Substitutions in a minibinder against Pseudomonas glycerol dehydrogenase

A phenylalanine on a β-strand marked the site on Pseudomonas glycerol dehydrogenase, offering its backbone to the strand of a 63-residue minibinder and its ring to the binder's first helix. All structures and changes in binding described here were computed, and none was measured in an experiment.

Target sequence: MTITKGIASPAKFLVQADALADLALHGKAFGANAYLICDQFIVGRVHEKAMPGFKTEQRAELAVFGGQCSDSEINRHVEAARGADYVVGIGGGKTLDTAKAAAHFLEKPVLILPTLASTDAPCTAISVIYNDDDTFNRYLFLSKNPDVVLADTRILAEQPRGFLLRV

Starting binder sequence: PQVFEFEGLTQPELQIFSRYFFEVVQKIRERYGDDIDDEEFEKAIEEFLERFFDRFESLRERR

The two are predicted to dock like this:
Amino acid sequence: MTITKGIASPAKFLVQADALADLALHGKAFGANAYLICDQFIVGRVHEKAMPGFKTEQRAELAVFGGQCSDSEINRHVEAARGADYVVGIGGGKTLDTAKAAAHFLEKPVLILPTLASTDAPCTAISVIYNDDDTFNRYLFLSKNPDVVLADTRILAEQPRGFLLRV
Amino acid sequence: PQVFEFEGLTQPELQIFSRYFFEVVQKIRERYGDDIDDEEFEKAIEEFLERFFDRFESLRERR
């Protein structure tokens, strides 16, 4: 089979202040049912800001990232997201890699909302898989980059500034 | 005008734009440290994007 369709779904990059609040709007083209994987530190904000935007014709399930981008974590999300039309990752690199991997195995679109300025993970067609003991396992090569990268400038502005400056 | 949207990106274009965008975000944070408030930070990003968008679209038309 030829790779004539390898670029049939062009990517989109959006920058918006408080884009998290409009997540349902940005994901609507992919279908009615979203499965969200978010970092623990932001789960309250996702619940307050993003979840209300999923109106009667849209649904969202919010899951919390378990802490490691491992096969067991990815499989948990794959099983939970079988009924979803698309996957959303909200967080740092490991959370985003988990969302990309889950969407890859589900053969569904993925929308990425990075919370850290120091990551390229949203734009790569690679997820780094770790063992549960935090050791490196393998690179998972994906068929394409994420379908949408959504940069929320308010979230990026609110990051711990001292942490970024010291990393 | 609160949404900057870059559609129809090829995979290499997405990678390049994402790298530049996050590099700019980091430079703004390094320049101001803890002194910049959230609104000034957002405005600085928006001003960059207005100039970058025009330049980026010009480069895509040449290729």

At the start, binder F6, L14, F17, S18, F21 and F22 surrounded this residue, target F13, while the binder's second helix lay against target T153 to E158. Each mutant was built from, and compared with, the working design, meaning the best sequence up to that point.

R19->L with R29->Q, both in the first helix, left predicted binding about the same. Position 19 made no lasting contact in either form. Binder R29 had hydrogen-bonded to the backbone of target L156, A157 and Q159, whereas glutamine only rested against target P160. Those bonds may have been offset by the arginine's closeness to the similarly charged target R161. Neither substitution was kept.

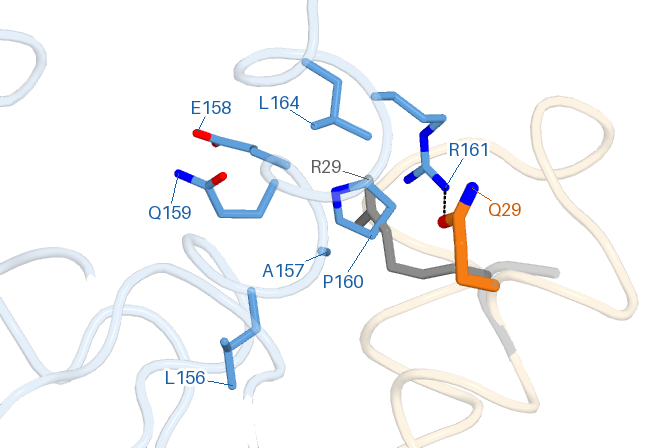
R29->Q near target L156, A157, Q159, P160 and R161, with the old side chain gray, the new one orange and target residues blue. These views use one predicted model apiece and draw its polar contacts as dashes; a bond that most other predictions lack is treated as absent in the text.

E7->P with Q26->R gave a predicted gain, and both entered the working design. In the loop after the binder's strand, proline only grazed target A11 and K12, where glutamate had leaned on K12. In the first helix, arginine kept the glutamine's contact with target A117 and S118 and added hydrogen bonds to their backbone. A long donor suits exposed loop carbonyls, but proline may also have helped by stiffening the binder's loop.

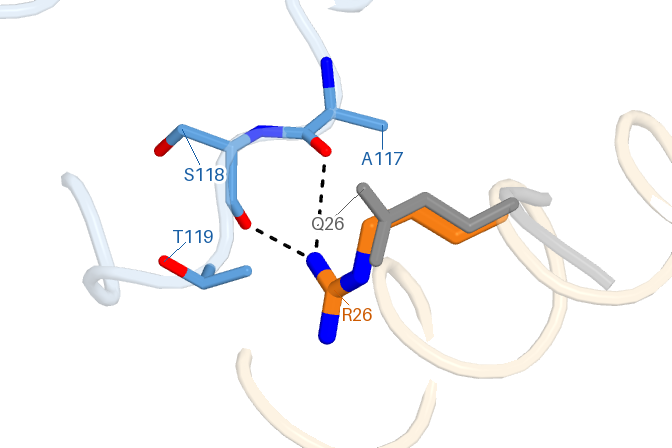
Q26->R beside target A117, S118 and T119.

Predicted binding was weaker with F4->R and F22->Y, which were discarded. Strand position 4 kept its backbone bond to target V15. Tyrosine 22 still met target F13, P114, A117 and L156 but left P122, and binder I45 came away from target T153. A hydroxyl among nonpolar groups could have been costly, as could losing the ring at position 4.

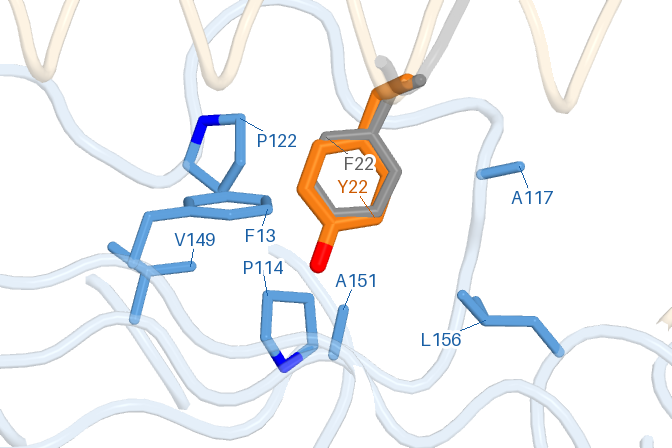
F22->Y among target F13, P114, A117, P122 and L156.

F6->M with L14->Q was predicted to destabilize the complex and was dropped. Methionine preserved the strand's backbone bond to target F13 but not the side-chain contact. Glutamine 14, in the first helix, gave up target F13, N145 and V149 for hydrogen bonds to the backbone of target K12 and P146. The new bonds apparently did not repay the thinner nonpolar cover around the target's ring.

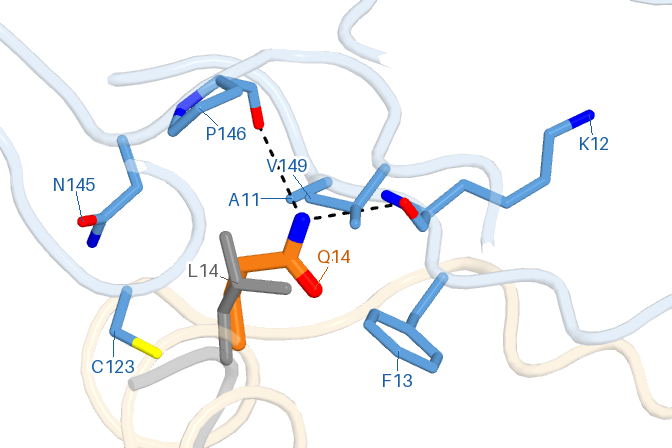
L14->Q with target A11, K12, F13, N145, P146 and V149.

R26->M with R29->Y made no appreciable difference to predicted binding, so the working design stood. Methionine touched target A117 and S118 without the arginine's hydrogen bonds. Tyrosine lay against target A117, Q159 and R161 and bonded to the backbone of L156 instead of A157. Either the changes cancelled or the bonds from position 26 contributed little.

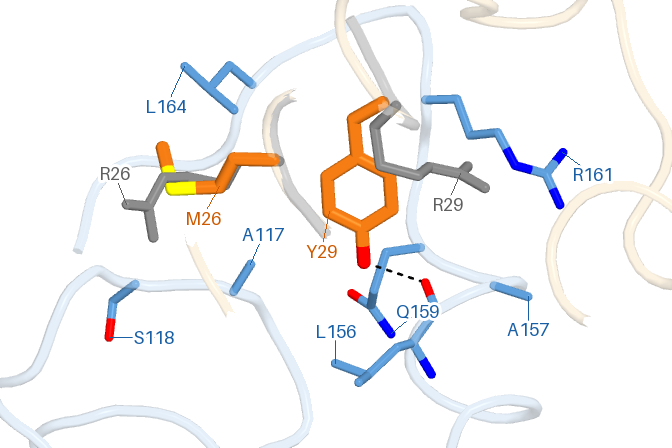
R29->Y and R26->M near target A117, S118, L156, Q159 and R161.

A predicted loss followed F21->L with R29->L, and neither was retained. From the first helix, binder F21 had spanned target F13, V15, A151 and L156, of which the smaller leucine reached only F13. Leucine 29 stayed against target Q159 but lost the backbone bond to target A157. Since position 29 had tolerated other replacements, the underfilled hydrophobic patch seemed the likelier cause.

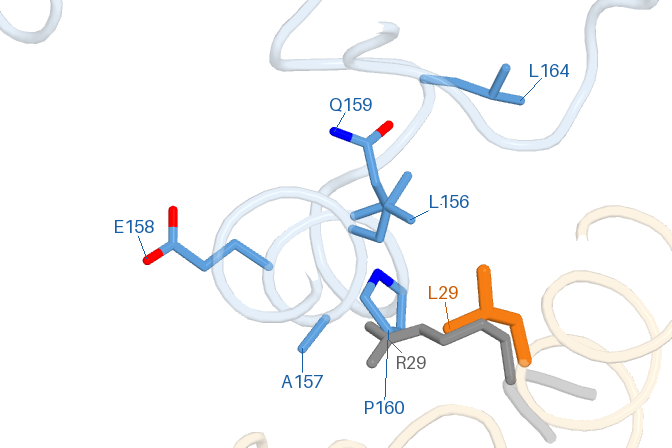
R29->L beside target L156, A157 and Q159.

F22->I with V25->F was predicted to weaken binding greatly and was set aside. Isoleucine 22 met only target A117 and S118, abandoning F13, P114, P122 and L156. One helical turn along, the new ring at 25 extended from target A117 to L156 and A157, while binder S18 and R26 both lost packing. Moving the bulk along the helix probably spoiled its fit.

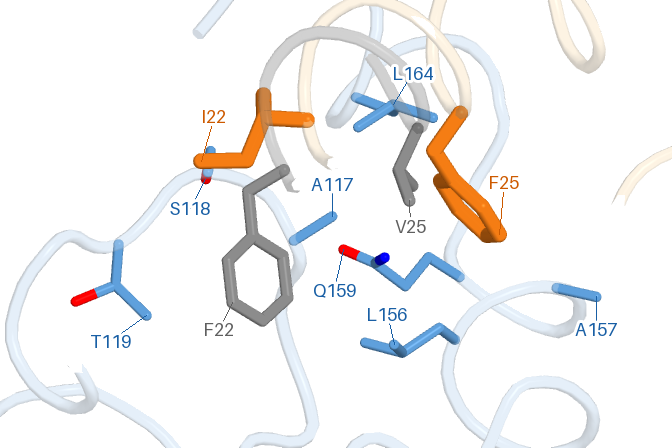
F22->I and V25->F near target A117, S118, L156 and A157.

F4->Y with S18->V was predicted to stabilize the complex, and both were carried forward. Tyrosine added side-chain contact with target V15 to the existing backbone bond. Valine 18 kept the serine's neighbours, target F13 and C123, and also reached V149, while binder Q15 and R19 settled against target C123. A nonpolar side chain plausibly suited this greasy surface better than a hydroxyl, although neither substitution was tested alone.

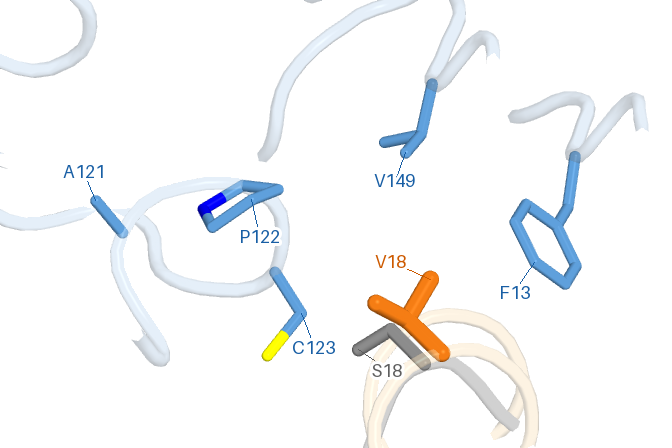
S18->V among target F13, C123 and V149.

Predicted binding held level with Y4->F and Q15->I, which were not adopted. Position 4 lost its side-chain contact with target V15. In the first helix, isoleucine 15 touched target T124 in place of the glutamine's contact and backbone bond with target C123. Neither the tyrosine hydroxyl nor that bond seemed essential, which pointed tentatively to binder V18 for the preceding gain.

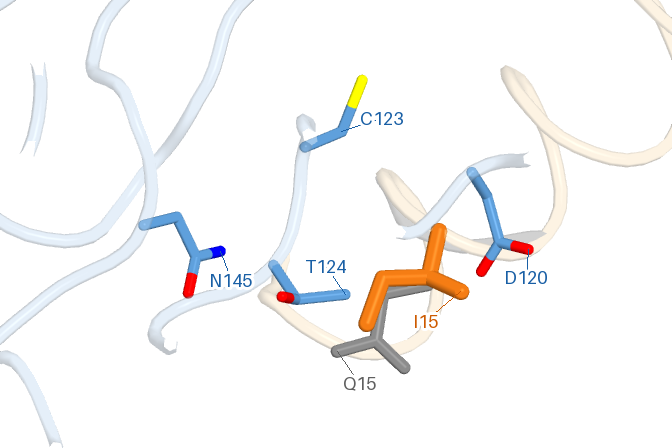
Q15->I beside target C123 and T124.

L9->W with D38->Y produced a large predicted loss and was rejected. Loop residue L9 had been held to target A11 by a backbone hydrogen bond and packing, but tryptophan made no persistent contact. The salt bridge from binder E5 to target K12 also vanished, as did the backbone bond from binder F6 to target F13. In the second helix, tyrosine 38 removed a charge near target E158, bonded to target T153 and touched R154 and A157. The disrupted strand pairing probably outweighed these additions.

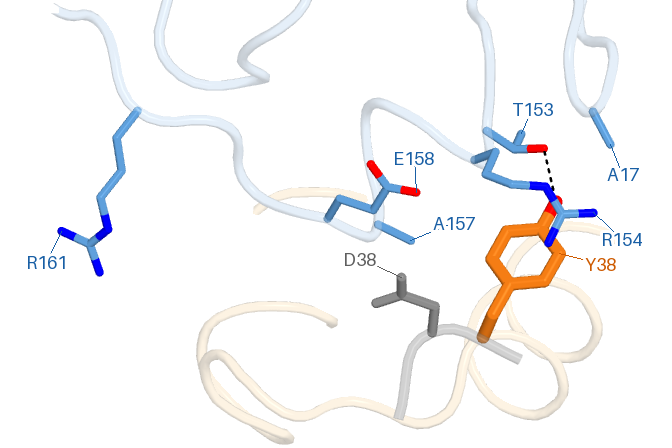
D38->Y near target T153, R154, A157 and E158.

Predicted binding was stronger with E39->D and I45->M, and this second-helix mutant became the working design. Neither acid at 39 engaged the target consistently. Methionine settled against target T153, which isoleucine had only brushed, so its longer, flexible chain offered a plausible explanation. Contacts also shifted in the first helix, where binder L14 reached target C123 and binder Q11 and Q15 lost hydrogen bonds.

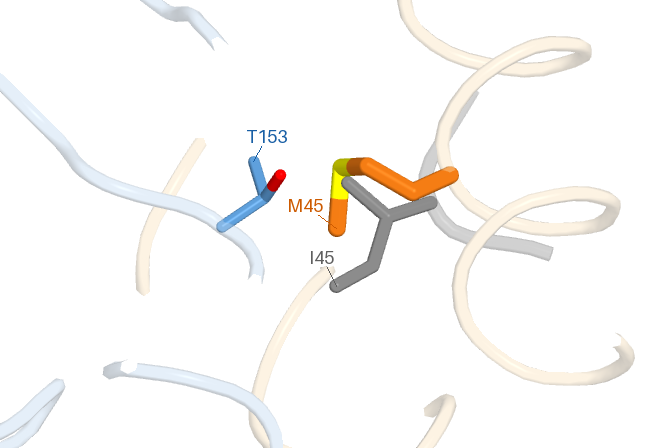
I45->M beside target T153.

P7->D with L9->V was predicted to destabilize the complex severely and was not kept. Aspartate lay against target K12, and valine touched target A11 while preserving the backbone bond, so the local contacts did not explain the result. Binder L14 lost target A11 and C123, however, suggesting that the altered loop had shifted the first helix.

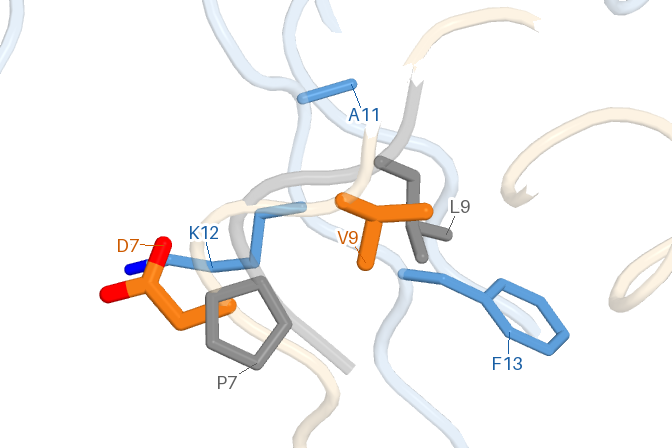
L9->V and P7->D along target A11, K12 and F13.

L14->I with F21->D brought a large predicted loss and was discarded. The mutant could not be placed reliably on the target, leaving its contacts unknown. Binder L14 had touched target A11, C123, N145 and V149, and binder F21 had covered target F13, V15, A151 and L156. Burying a carboxylate in the latter patch would be expected to cost heavily, though the β-branched isoleucine may have contributed.

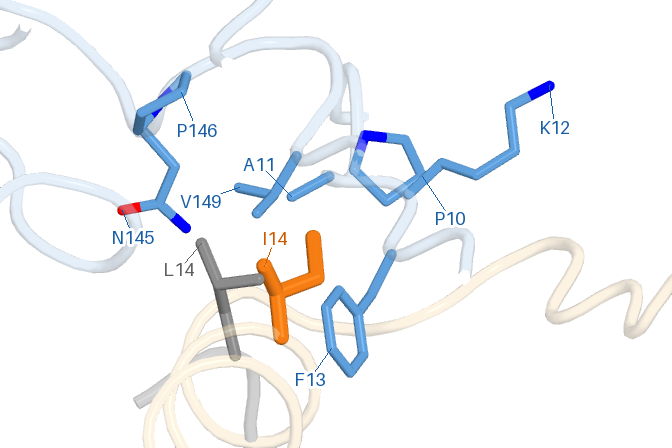
L14->I, laid onto the earlier design's pose, near target A11, F13, N145 and V149.

F22->M with E30->A was predicted to be roughly neutral, and the working design was unchanged. Methionine kept target P114 and A117 and exchanged P122 for L156, while position 30 stayed clear of the target in both forms. A flexible nonpolar chain could apparently replace the ring at 22, in contrast to the losses seen in mutants carrying polar tyrosine or β-branched isoleucine.

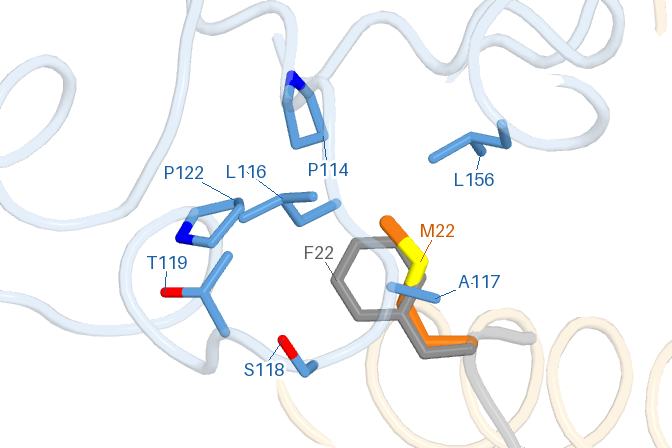
F22->M among target P114, A117, P122 and L156.

D38->V with E42->V was predicted to strengthen binding, and both were adopted. Binder D38 had sat near the like charge of target E158, whereas valine nestled against target R154, A157 and E158. Valine 42 traded a salt bridge with target R154 for packing against T153 and R154, and binder D39 took over the bridge. The second helix thus appeared to shed repulsion and gain nonpolar contact without sacrificing the ion pair.

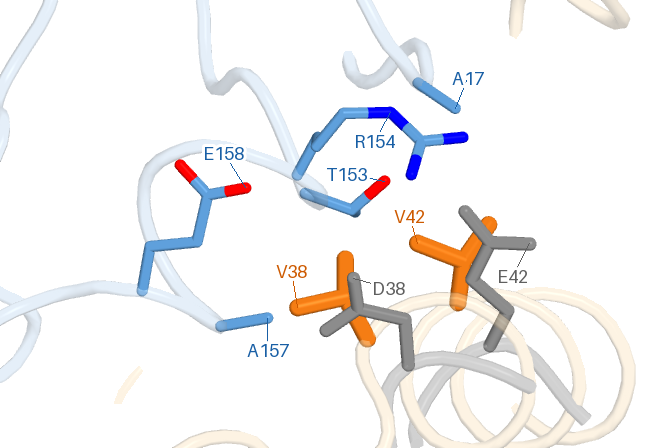
D38->V and E42->V facing target T153, R154, A157 and E158.

P1->G with R29->L left predicted binding essentially unchanged and was not carried forward. The binder's N-terminal residue only skimmed target Q16 and A17 in either form. Leucine 29 remained against target Q159 without the arginine's bond to its backbone, again suggesting that hydrogen bonds from this position were dispensable.

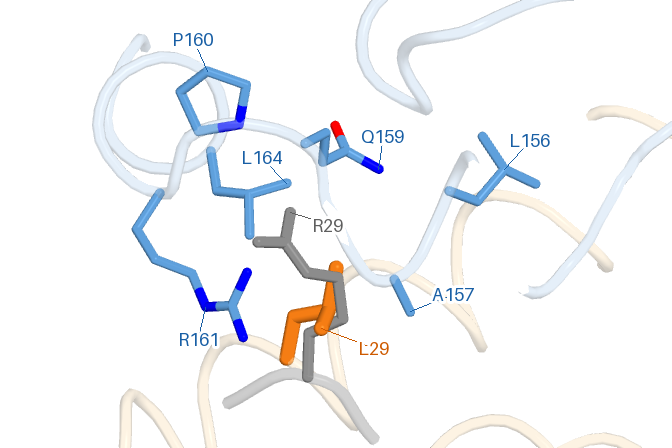
R29->L near target Q159, P160 and R161.

Predicted binding was much weaker with L9->S and G33->P, so both were dropped. Serine 9 lost the backbone bond to target A11, and binder L14 withdrew from target N145 and V149. Between the helices, proline 33 lost only the glycine's faint contact with target R161. Leucine at 9 may have held its loop in shape, although proline could separately have strained the turn.

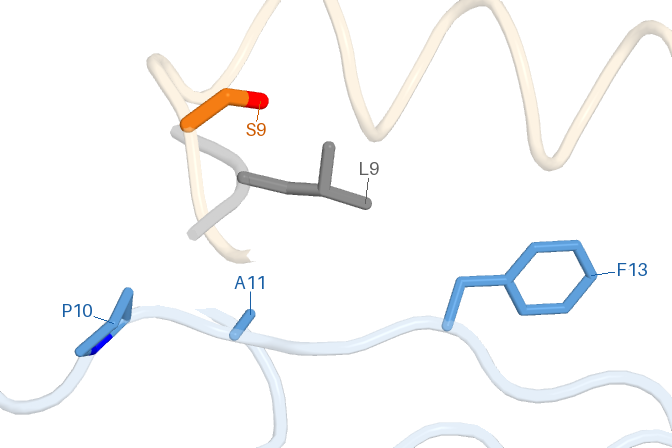
L9->S beside target P10, A11 and F13.

L14->W with R29->D was predicted to weaken binding sharply and was rejected. Tryptophan kept the leucine's partners, added target K12 and bonded to the backbone of target P122. Aspartate 29 exchanged target Q159 for a salt bridge with target R161. These contacts did not account for the loss, although the separation of binder Q11 from target N145, and of binder V38 from target R154, hinted at a poorer overall fit.

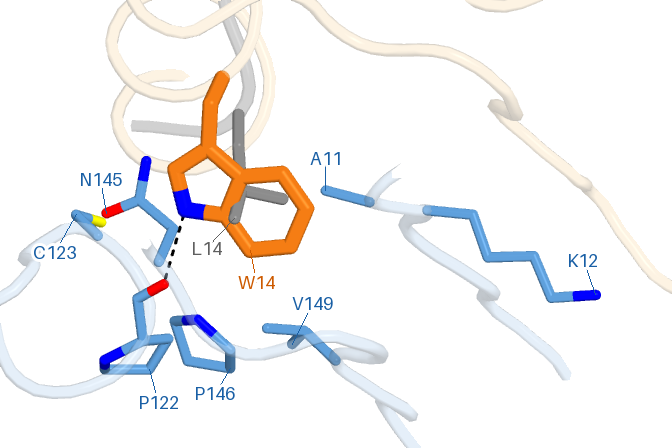
L14->W among target A11, K12, P122, C123, N145 and V149.

The best design overall carried F4->Y, E7->P, S18->V, Q26->R, D38->V, E39->D, E42->V and I45->M, and its predicted binding was far stronger than that of the start, with a confidently modelled interface.

Final binder sequence: PQVYEFPGLTQPELQIFVRYFFEVVRKIRERYGDDIDVDEFVKAMEEFLERFFDRFESLRERR

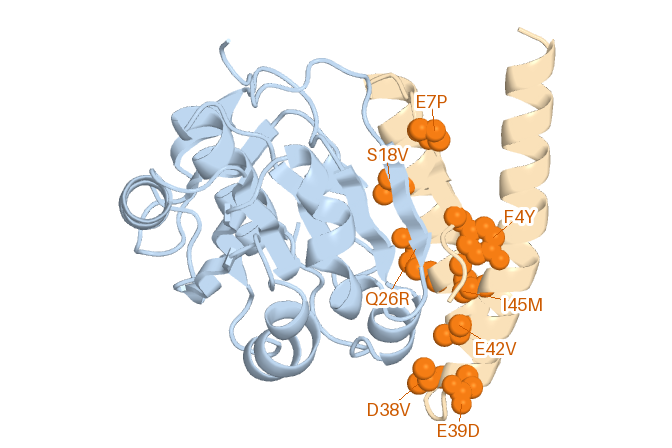
The whole final complex, with the target pale blue, the binder pale orange and side chains that differ from the start as orange spheres.

The predictions favored a binder whose backbone at positions 4, 6 and 9 paired with target V15, F13 and A11, with aromatic residues at 4 and 6, proline at 7 and leucine at 9. On the first helix, they favored nonpolar side chains over target F13 and its surroundings: leucine at 14, valine at 18, phenylalanine at 21, and phenylalanine or methionine at 22. On the second, they favored valines at 38 and 42 and methionine at 45 against target T153 to E158, with an acid at 39 for target R154. Binder positions 15, 19, 29 and 30 tolerated change. Because substitutions came in pairs, the things to avoid remained inferences: replacing binder L9, placing polar groups at 14, 21 or 22, shrinking 21, adding bulk at 14 or 25, and setting an acid beside target E158.